# Side-chain preferences of a nanobody against a Gordonia TY-Chap protein

The target was a TY-Chap C-terminal domain-containing protein from Gordonia, possibly a single domain of it, with the sequence: MEYRNQLESLMTLTAEQVDQACAGERINALVTLCYDEYLELRELAEEERANDADDRYAFYLQEASAWRDTARLLREIQAGGAATERAARSA

The starting binder was a nanobody (VHH): QLQLVESGGGLVQAGGSLRLSCTASGSSNYMGWFRQGPGKEREFVAVINNNGARTYYVDSVKGRFTISRDNAKNTLYLQMNSLKSEDTAVYYCAALSNARLDEVEYWGKGTRVTVSS

Computed backbone of the complex, before any changes:
Amino acid sequence: MEYRNQLESLMTLTAEQVDQACAGERINALVTLCYDEYLELRELAEEERANDADDRYAFYLQEASAWRDTARLLREIQAGGAATERAARSA
Amino acid sequence: QLQLVESGGGLVQAGGSLRLSCTASGSSNYMGWFRQGPGKEREFVAVINNNGARTYYVDSVKGRFTISRDNAKNTLYLQMNSLKSEDTAVYYCAALSNARLDEVEYWGKGTRVTVSS
């Protein structure tokens, strides 16, 4: 599956969480997890900038973006599943 | 309990190269290298995530050091090129469960690198 490979390459979710996502399970809970991680890493990035510790600022933003991208993929899986169900019922 | 064993440290002339290795007894989501120079606090050097897709380096080593990992062997590497006297330090392997560099979960015992003029 295209989504499985993309989720695995981001290395944010655990293997079990990727399995859940690809099965369409617990998507809302996984999206919440991703935004929680994103916000925490953004806060750490801001703390580093405030302390003139630029060497960690960019790292924390990099990792925050990985969680945001994970949330985007999860929402795509969720939207694709709904569209597929509607198409199947119409056929 | 994760065990980390570093190797590859030694004495090298300025401009030279060394490759550090760290064998881990298991896997972690992030692994990294930190170092402690004489009279200094331990400082971040480099970090890599589990699949190696994302790496990050402290500015002073960018372009000279390369972090990598071989997950089949549970081994972390640091290739150090163009070494300078300020790179002299004890280098520590670190394992982290998340990206928070202040929350290192496991430390190795360290390997000494001395860069001479």
């Amino acid at each position: 599956m295209e989504y499985r490979n993309q989720l695995e390459s981001l290395m944010t979710l655990t293997a079990e969480q990727v399995d859940q996502a690809c099965a369409g399970e617990r998507i809302n809970a996984l999206v919440t997890l991703c935004y929680d991680e994103y916000l925490e890493l953004r806060e750490l990035a801001e703390e580093e900038r405030a302390n003139d510790a630029d060497d960690r600022y960019a790292f924390y933003l990099q990792e925050a973006s990985a969680w945001r991208d994970t949330a985007r993929l999860l929402r795509e899986i969720q939207a694709g599943g709904a569209a597929t169900e509607r198409a199947a019922r119409s056929a | 309990q994760l065990q980390l064993v570093e190797s590859g440290g030694g004495l090298v002339q300025a401009g030279g190269s060394l490759r550090l290795s760290c064998t881990a007894s298991g896997s972690s989501n992030y692994m990294g290298w930190f170092r402690q120079g004489p009279g200094k606090e331990r400082e971040f050097v480099a970090v890599i995530n589990n699949n190696g897709a994302r790496t990050y380096y402290v500015d002073s080593v960018k372009g000279r050091f390369t972090i990598s990992r071989d997950n089949a062997k549970n081994t972390l590497y640091l290739q150090m090129n163009s070494l300078k006297s300020e790179d002299t330090a004890v280098y520590y392997c670190a394992a982290l469960s998340n990206a928070r560099l202040d929350e290192v979960e496991y430390w190795g015992k360290g390997t000494r690198v001395t860069v001479s003029s």

The site was largely helical. It comprised target residues E8 to L10 and the adjoining loop residue M11, a stretch around L44 and E48, and a segment from D54 to A66 in which the aromatic F59 and Y60 lay among charged side chains. Residues are numbered sequentially along each chain, without an antibody numbering scheme.

All complexes were modelled, and all binding outcomes were predicted from them rather than measured. Each mutant was made from, and compared with, the best design so far, termed the reference.

## 1. Y56V

Y56V was predicted to improve binding and became the reference. The binder's tyrosine had covered target D55, A58 and F59 and hydrogen-bonded to the D55 backbone, whereas valine touched only F59. Binder V47 drew away from F59, but binder F44 reached target D55 and R56, and binder D59 formed a backbone hydrogen bond with D55. These new contacts may have outweighed the losses.

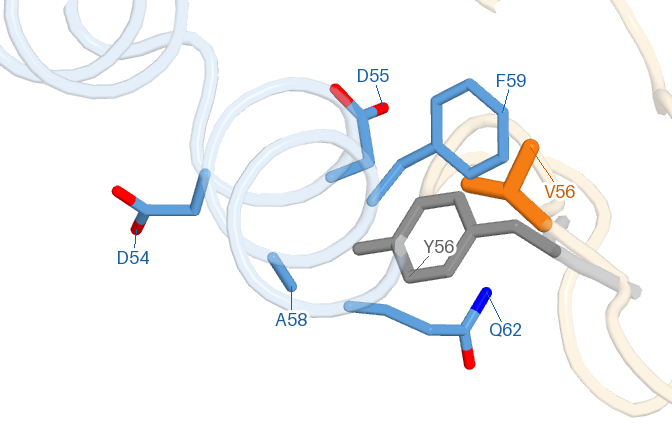
Y56V is shown with the old side chain in gray, the new in orange, and target D54, D55, A58, F59 and Q62 in blue. Here and below, any dashes link polar atoms that lie close in one sampled model; the text counts only contacts that most of the models share.

## 2. V56E

V56E ranked worse and was discarded. Glutamate kept the contact with target F59 and extended to D55, while binder D59 lost its hold on D55. Placing a carboxylate beside an acidic target residue was probably unfavorable.

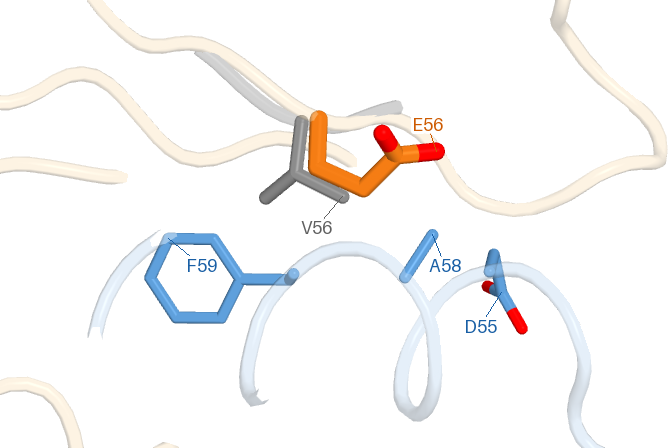
V56E is shown beside target D55, A58 and F59.

## 3. V47L

V47L underperformed in silico, so valine stayed. Leucine pressed against target F59, which valine had only grazed, and the binder shifted. Although binder N49 gained a hydrogen bond to target E63, binder R54 lost its bond to the target L10 backbone, and F44 left target D55 and R56. The extra bulk apparently displaced useful interactions.

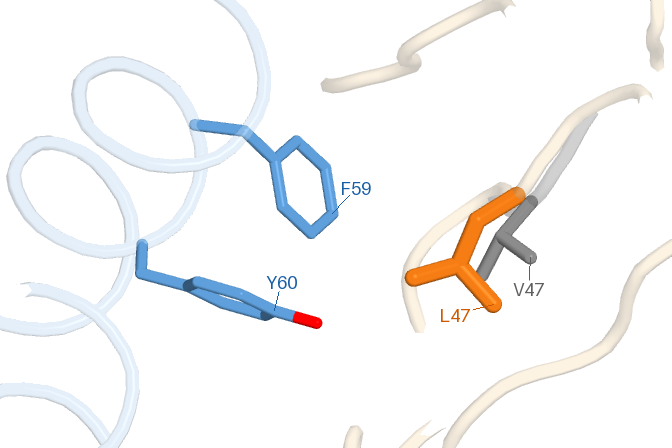
V47L is shown near target F59 and Y60, with the old binder laid onto the new pose.

## 4. N49Q

N49Q produced a large predicted loss and was dropped. Asparagine had scarcely reached target M11, whereas glutamine lay against it and hydrogen-bonded to its backbone. Binder D102 also paired with target R56. However, binder Y30 lost contact with target F59, and binder D59 its backbone bond to target D55. These changes did not readily explain so large a loss.

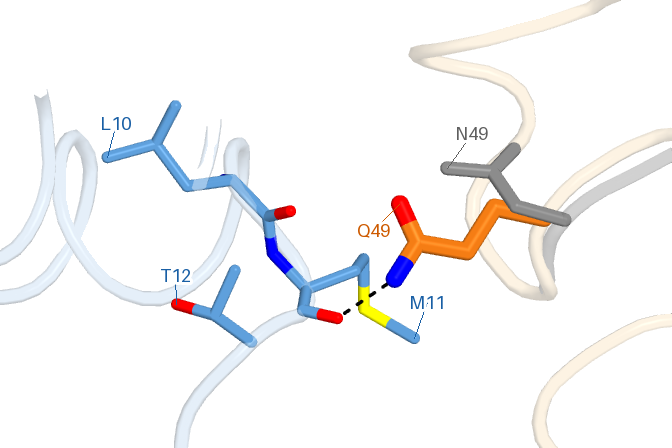
N49Q is shown with target L10, M11 and T12.

## 5. N51D

N51D was far inferior by the score and was rejected. The binder's asparagine had hydrogen-bonded to the backbone of target S9 and rested on M11, but the mutant could not be placed reliably. Aspartate has a similar shape, yet is charged and lacks the amide hydrogen-bond donor that this site may require.

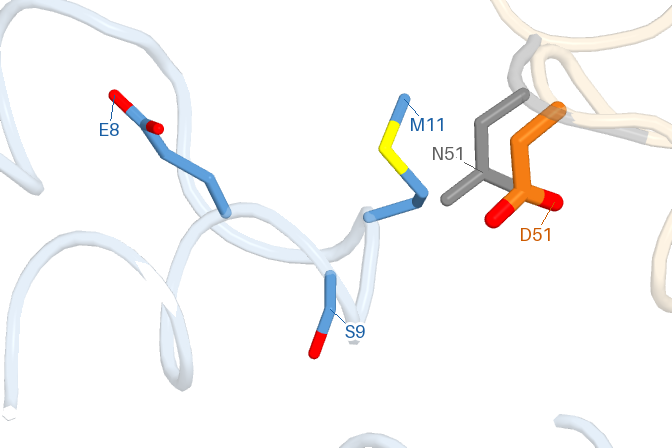
N51D is shown with target E8, S9 and M11.

## 6. L101I

L101I was predicted to impair binding, and leucine was retained. Both isomers contacted target R56, F59 and Y60 and made a backbone hydrogen bond to Y60. Elsewhere, binder F44 and D59 no longer rested against target D55, suggesting that branching nearer the backbone altered how the binder sat.

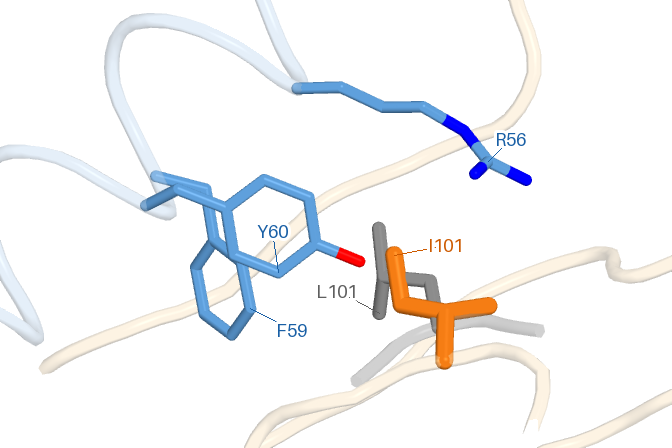
L101I is shown among target R56, F59 and Y60.

## 7. R54I

R54I ranked far worse and was set aside. The binder's arginine had formed a salt bridge with target E63, hydrogen-bonded to the L10 backbone and lain along Q62. No dependable pose emerged with isoleucine, plausibly because it lacks the charge, reach and hydrogen-bond donors needed to span these residues.

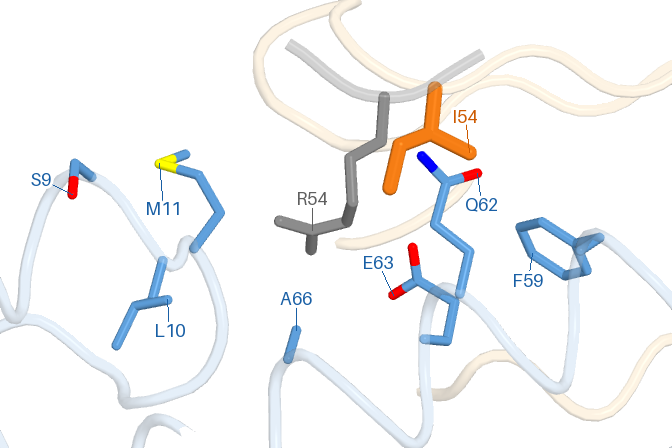
R54I is shown with target residues including L10, Q62 and E63.

## 8. N49I

N49I outperformed the reference in silico and replaced it. A marginal contact with target M11 became firm packing, with no other contact changes. Since glutamine had also reached M11 yet fared much worse, the benefit probably lay in offering methionine a compact, nonpolar partner.

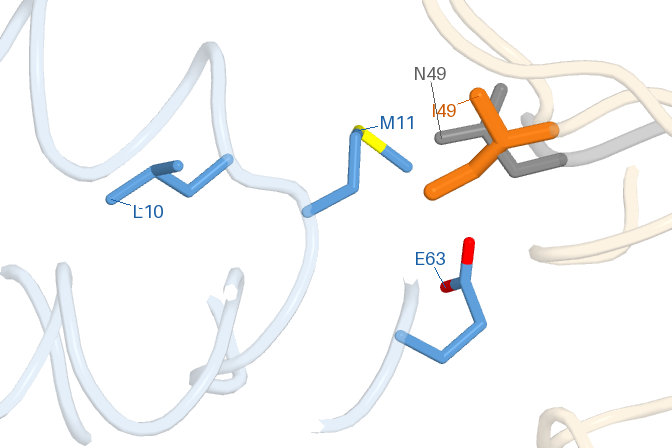
N49I is shown beside target L10, M11 and E63.

## 9. N29I/V56Y

N29I/V56Y gave a predicted gain, and both substitutions were carried forward. Binder N29 had brushed target M11, while I29 made no consistent contact in this model. The restored tyrosine touched target A58 as well as F59. Binder V47 and V58 met target F59 and D55, respectively, and T55 gained a backbone hydrogen bond to target Q62. Neither substitution could be credited alone, particularly as valine had earlier outranked tyrosine.

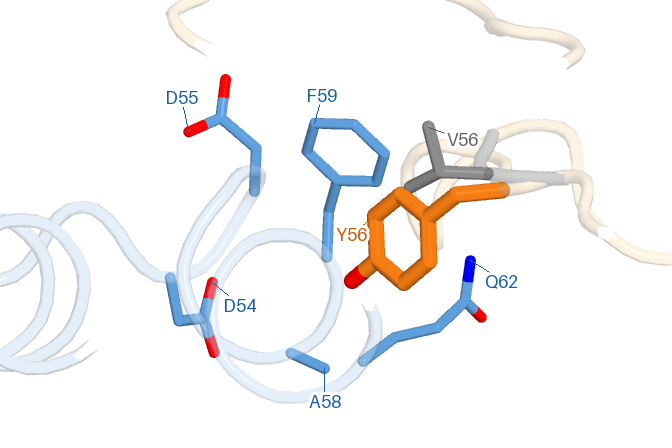
V56Y is shown with target D54, D55, A58, F59 and Q62.

## 10. N50L/Y56S/R100V

N50L/Y56S/R100V was superior by the score and became the reference. Leucine kept position 50 against target M11, now with a nonpolar surface, and serine retained target F59 but not A58. Valine gave up the arginine's salt bridge to target E40 and only skimmed L44 and Y60. Binder D102 regained a salt bridge to target R56, close to the like-charged E48. This mutant alone could not separate the contributions.

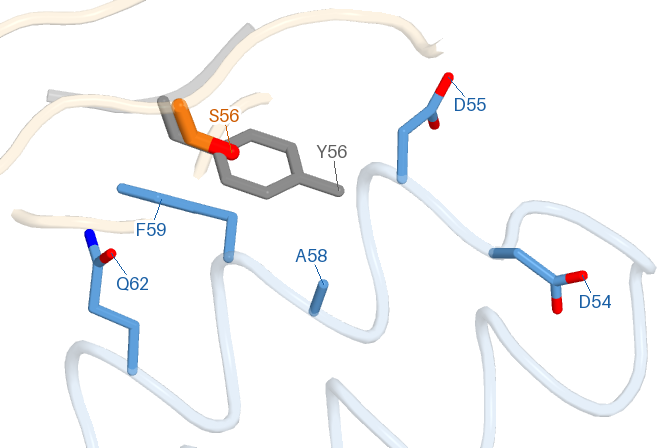
Y56S is shown with target D54, D55, A58, F59 and Q62.

## 11. S56Y/N98S/V100R

S56Y/N98S/V100R ranked about level with the reference and was not adopted. Tyrosine added contact with target A58 and a hydrogen bond to the D55 backbone, while arginine formed salt bridges with target E37 and E40 and leaned on L44. Binder position 98 had no stable contact either way. Reversing Y56S and R100V at no evident cost pointed to N50L as the source of the preceding gain, although N98S clouded the comparison.

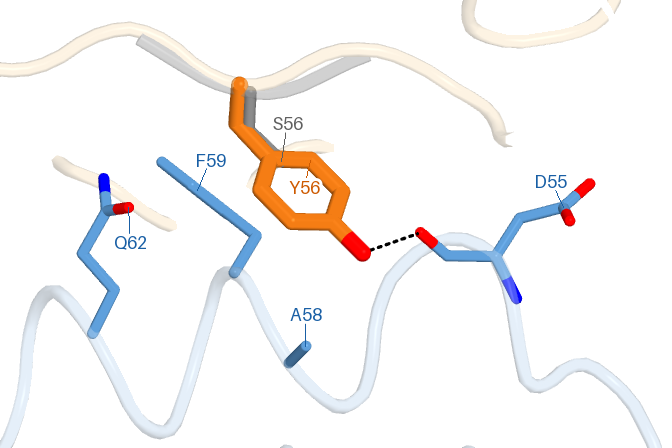
S56Y is shown beside target D55, A58, F59 and Q62.

## 12. D102K

D102K brought a predicted loss and was discarded. The binder's aspartate had sat near target E48 while forming a salt bridge with R56. Lysine removed the acidic mismatch but set a positive charge beside R56, probably a poor exchange. Binder I29 also lost a contact with target M11 that it made in the reference.

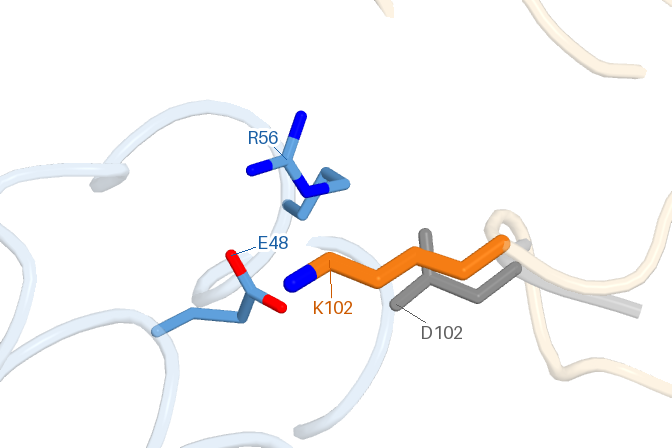
D102K is shown with target E48 and R56.

## 13. D102Y

D102Y underperformed severely in silico, leaving the reference unchanged. The mutant yielded no trustworthy pose. Tyrosine cannot reproduce the salt bridge to target R56, and its large ring may also have been hard to accommodate.

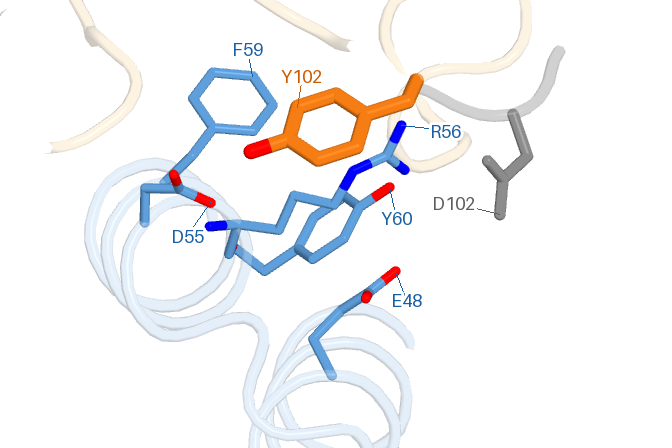
D102Y is laid onto the earlier design's pose, with target E48, D55, R56, F59 and Y60.

## 14. D102N

D102N was inferior by the score, so aspartate remained. Asparagine hydrogen-bonded to target R56 and avoided the like charge of E48. The full salt bridge therefore seemed to be worth more than relief from that repulsion.

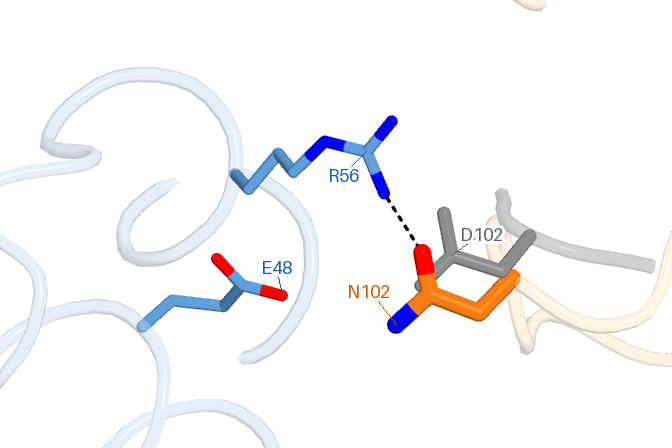
D102N is shown with target E48 and R56.

## 15. L50K/S56Y

L50K/S56Y left predicted binding essentially unchanged and was not kept. Lysine lay against target M11 as leucine had, perhaps through its aliphatic stem. Tyrosine again reached target A58 and the D55 backbone, while binder Y30 lost contact with target F59.

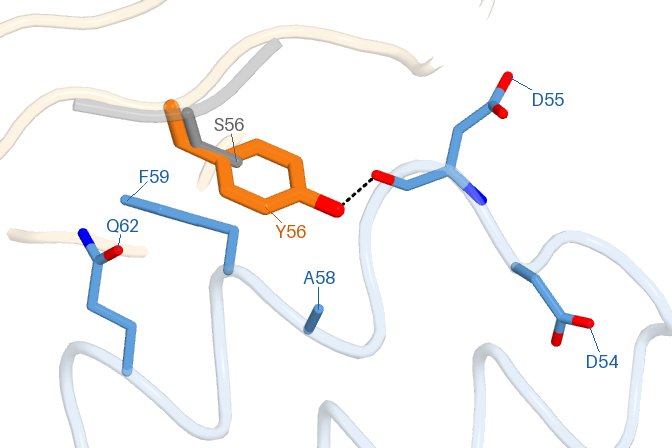
S56Y is shown with target D54, D55, A58, F59 and Q62.

## 16. S56Y

S56Y alone was neutral by the score, and serine stayed. Tyrosine's added contact with target A58 and its hydrogen bond to the D55 backbone thus brought no net predicted benefit. By extension, L50K in the previous mutant had also been roughly neutral.

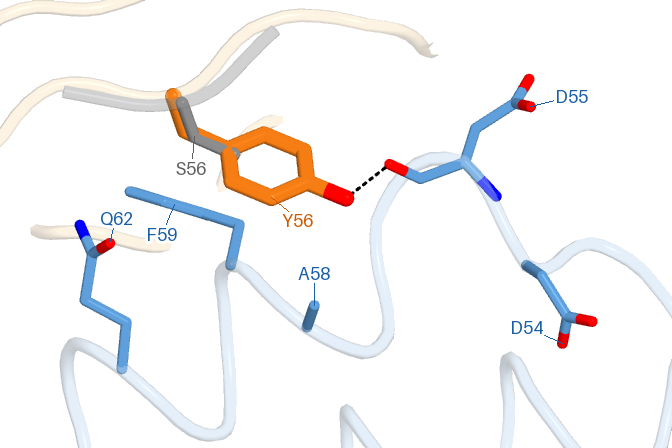
S56Y is shown near target D54, D55, A58, F59 and Q62.

## 17. N51H

N51H was predicted to impair binding greatly and was rejected. Histidine preserved contact with target M11 but lost the hydrogen bond to the S9 backbone. Together with N51D, this suggested that the site depended on a precisely placed asparagine amide.

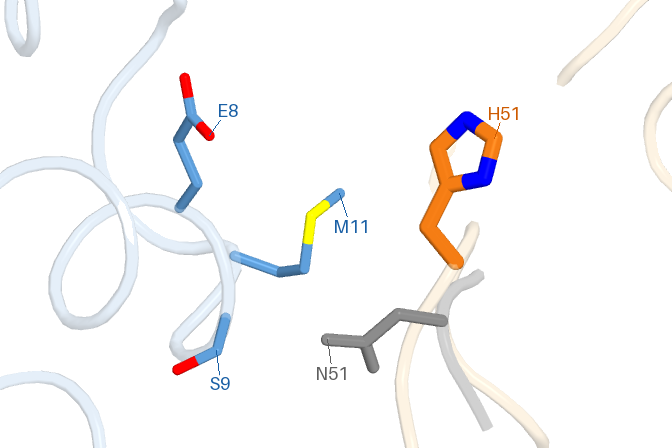
N51H is shown with target E8, S9 and M11.

## 18. Y30F/N51Y/R54K

Y30F/N51Y/R54K ranked far worse and was not carried forward. No reliable complex was obtained. Phenylalanine lacked the hydroxyl available for bonding to target E63, tyrosine replaced the amide facing target S9, and lysine kept the charge but not the guanidinium group that had linked target L10 and E63. The loss could not be apportioned, although the other mutants at position 51 made N51Y a plausible contributor.

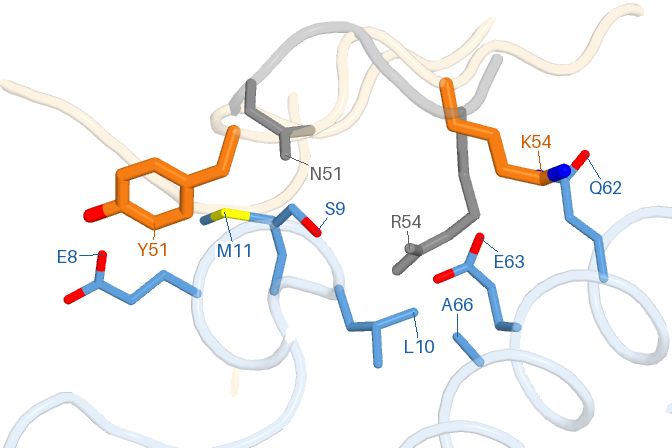
R54K and N51Y are laid onto the earlier design's pose, with target residues including S9, L10, M11 and E63.

## The final design and the preferences of the site

The best design was mutant 10, which carried N29I/N49I/N50L/Y56S/R100V relative to the start: QLQLVESGGGLVQAGGSLRLSCTASGSSIYMGWFRQGPGKEREFVAVIILNGARTSYVDSVKGRFTISRDNAKNTLYLQMNSLKSEDTAVYYCAALSNAVLDEVEYWGKGTRVTVSS

It ranked far better than the starting nanobody, and its interface was predicted with confidence.

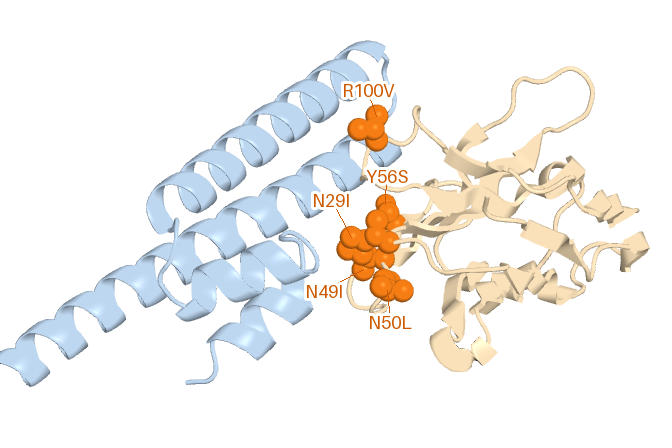
The final complex is shown with the target in pale blue, the binder in pale orange, and side chains that differ from the start as orange spheres.

The predictions favored keeping the binder's polar anchors: asparagine at 51 for the target S9 backbone, arginine at 54 for target L10 and E63, and aspartate at 102 for target R56. Every replacement tried at these positions ranked worse. Binder Y30 also bonded to E63, but was never varied alone.

Around these anchors, the models favored nonpolar packing. Target M11 was met by binder I29, I49 and L50, with the clearest evidence for I49 and with lysine tolerated at 50. At target F59, binder V47 and L101 were preferred even to the similar leucine and isoleucine, respectively. Binder position 56 accepted serine or tyrosine, and valine in an earlier background, while position 100 did not appear to need a salt bridge.

The predictions argued against an acidic side chain at binder position 56, glutamine at 49, added bulk at 47, and a neutral or positive residue at 102. Overall, they favored close nonpolar cover of target M11 with the existing polar anchors left intact.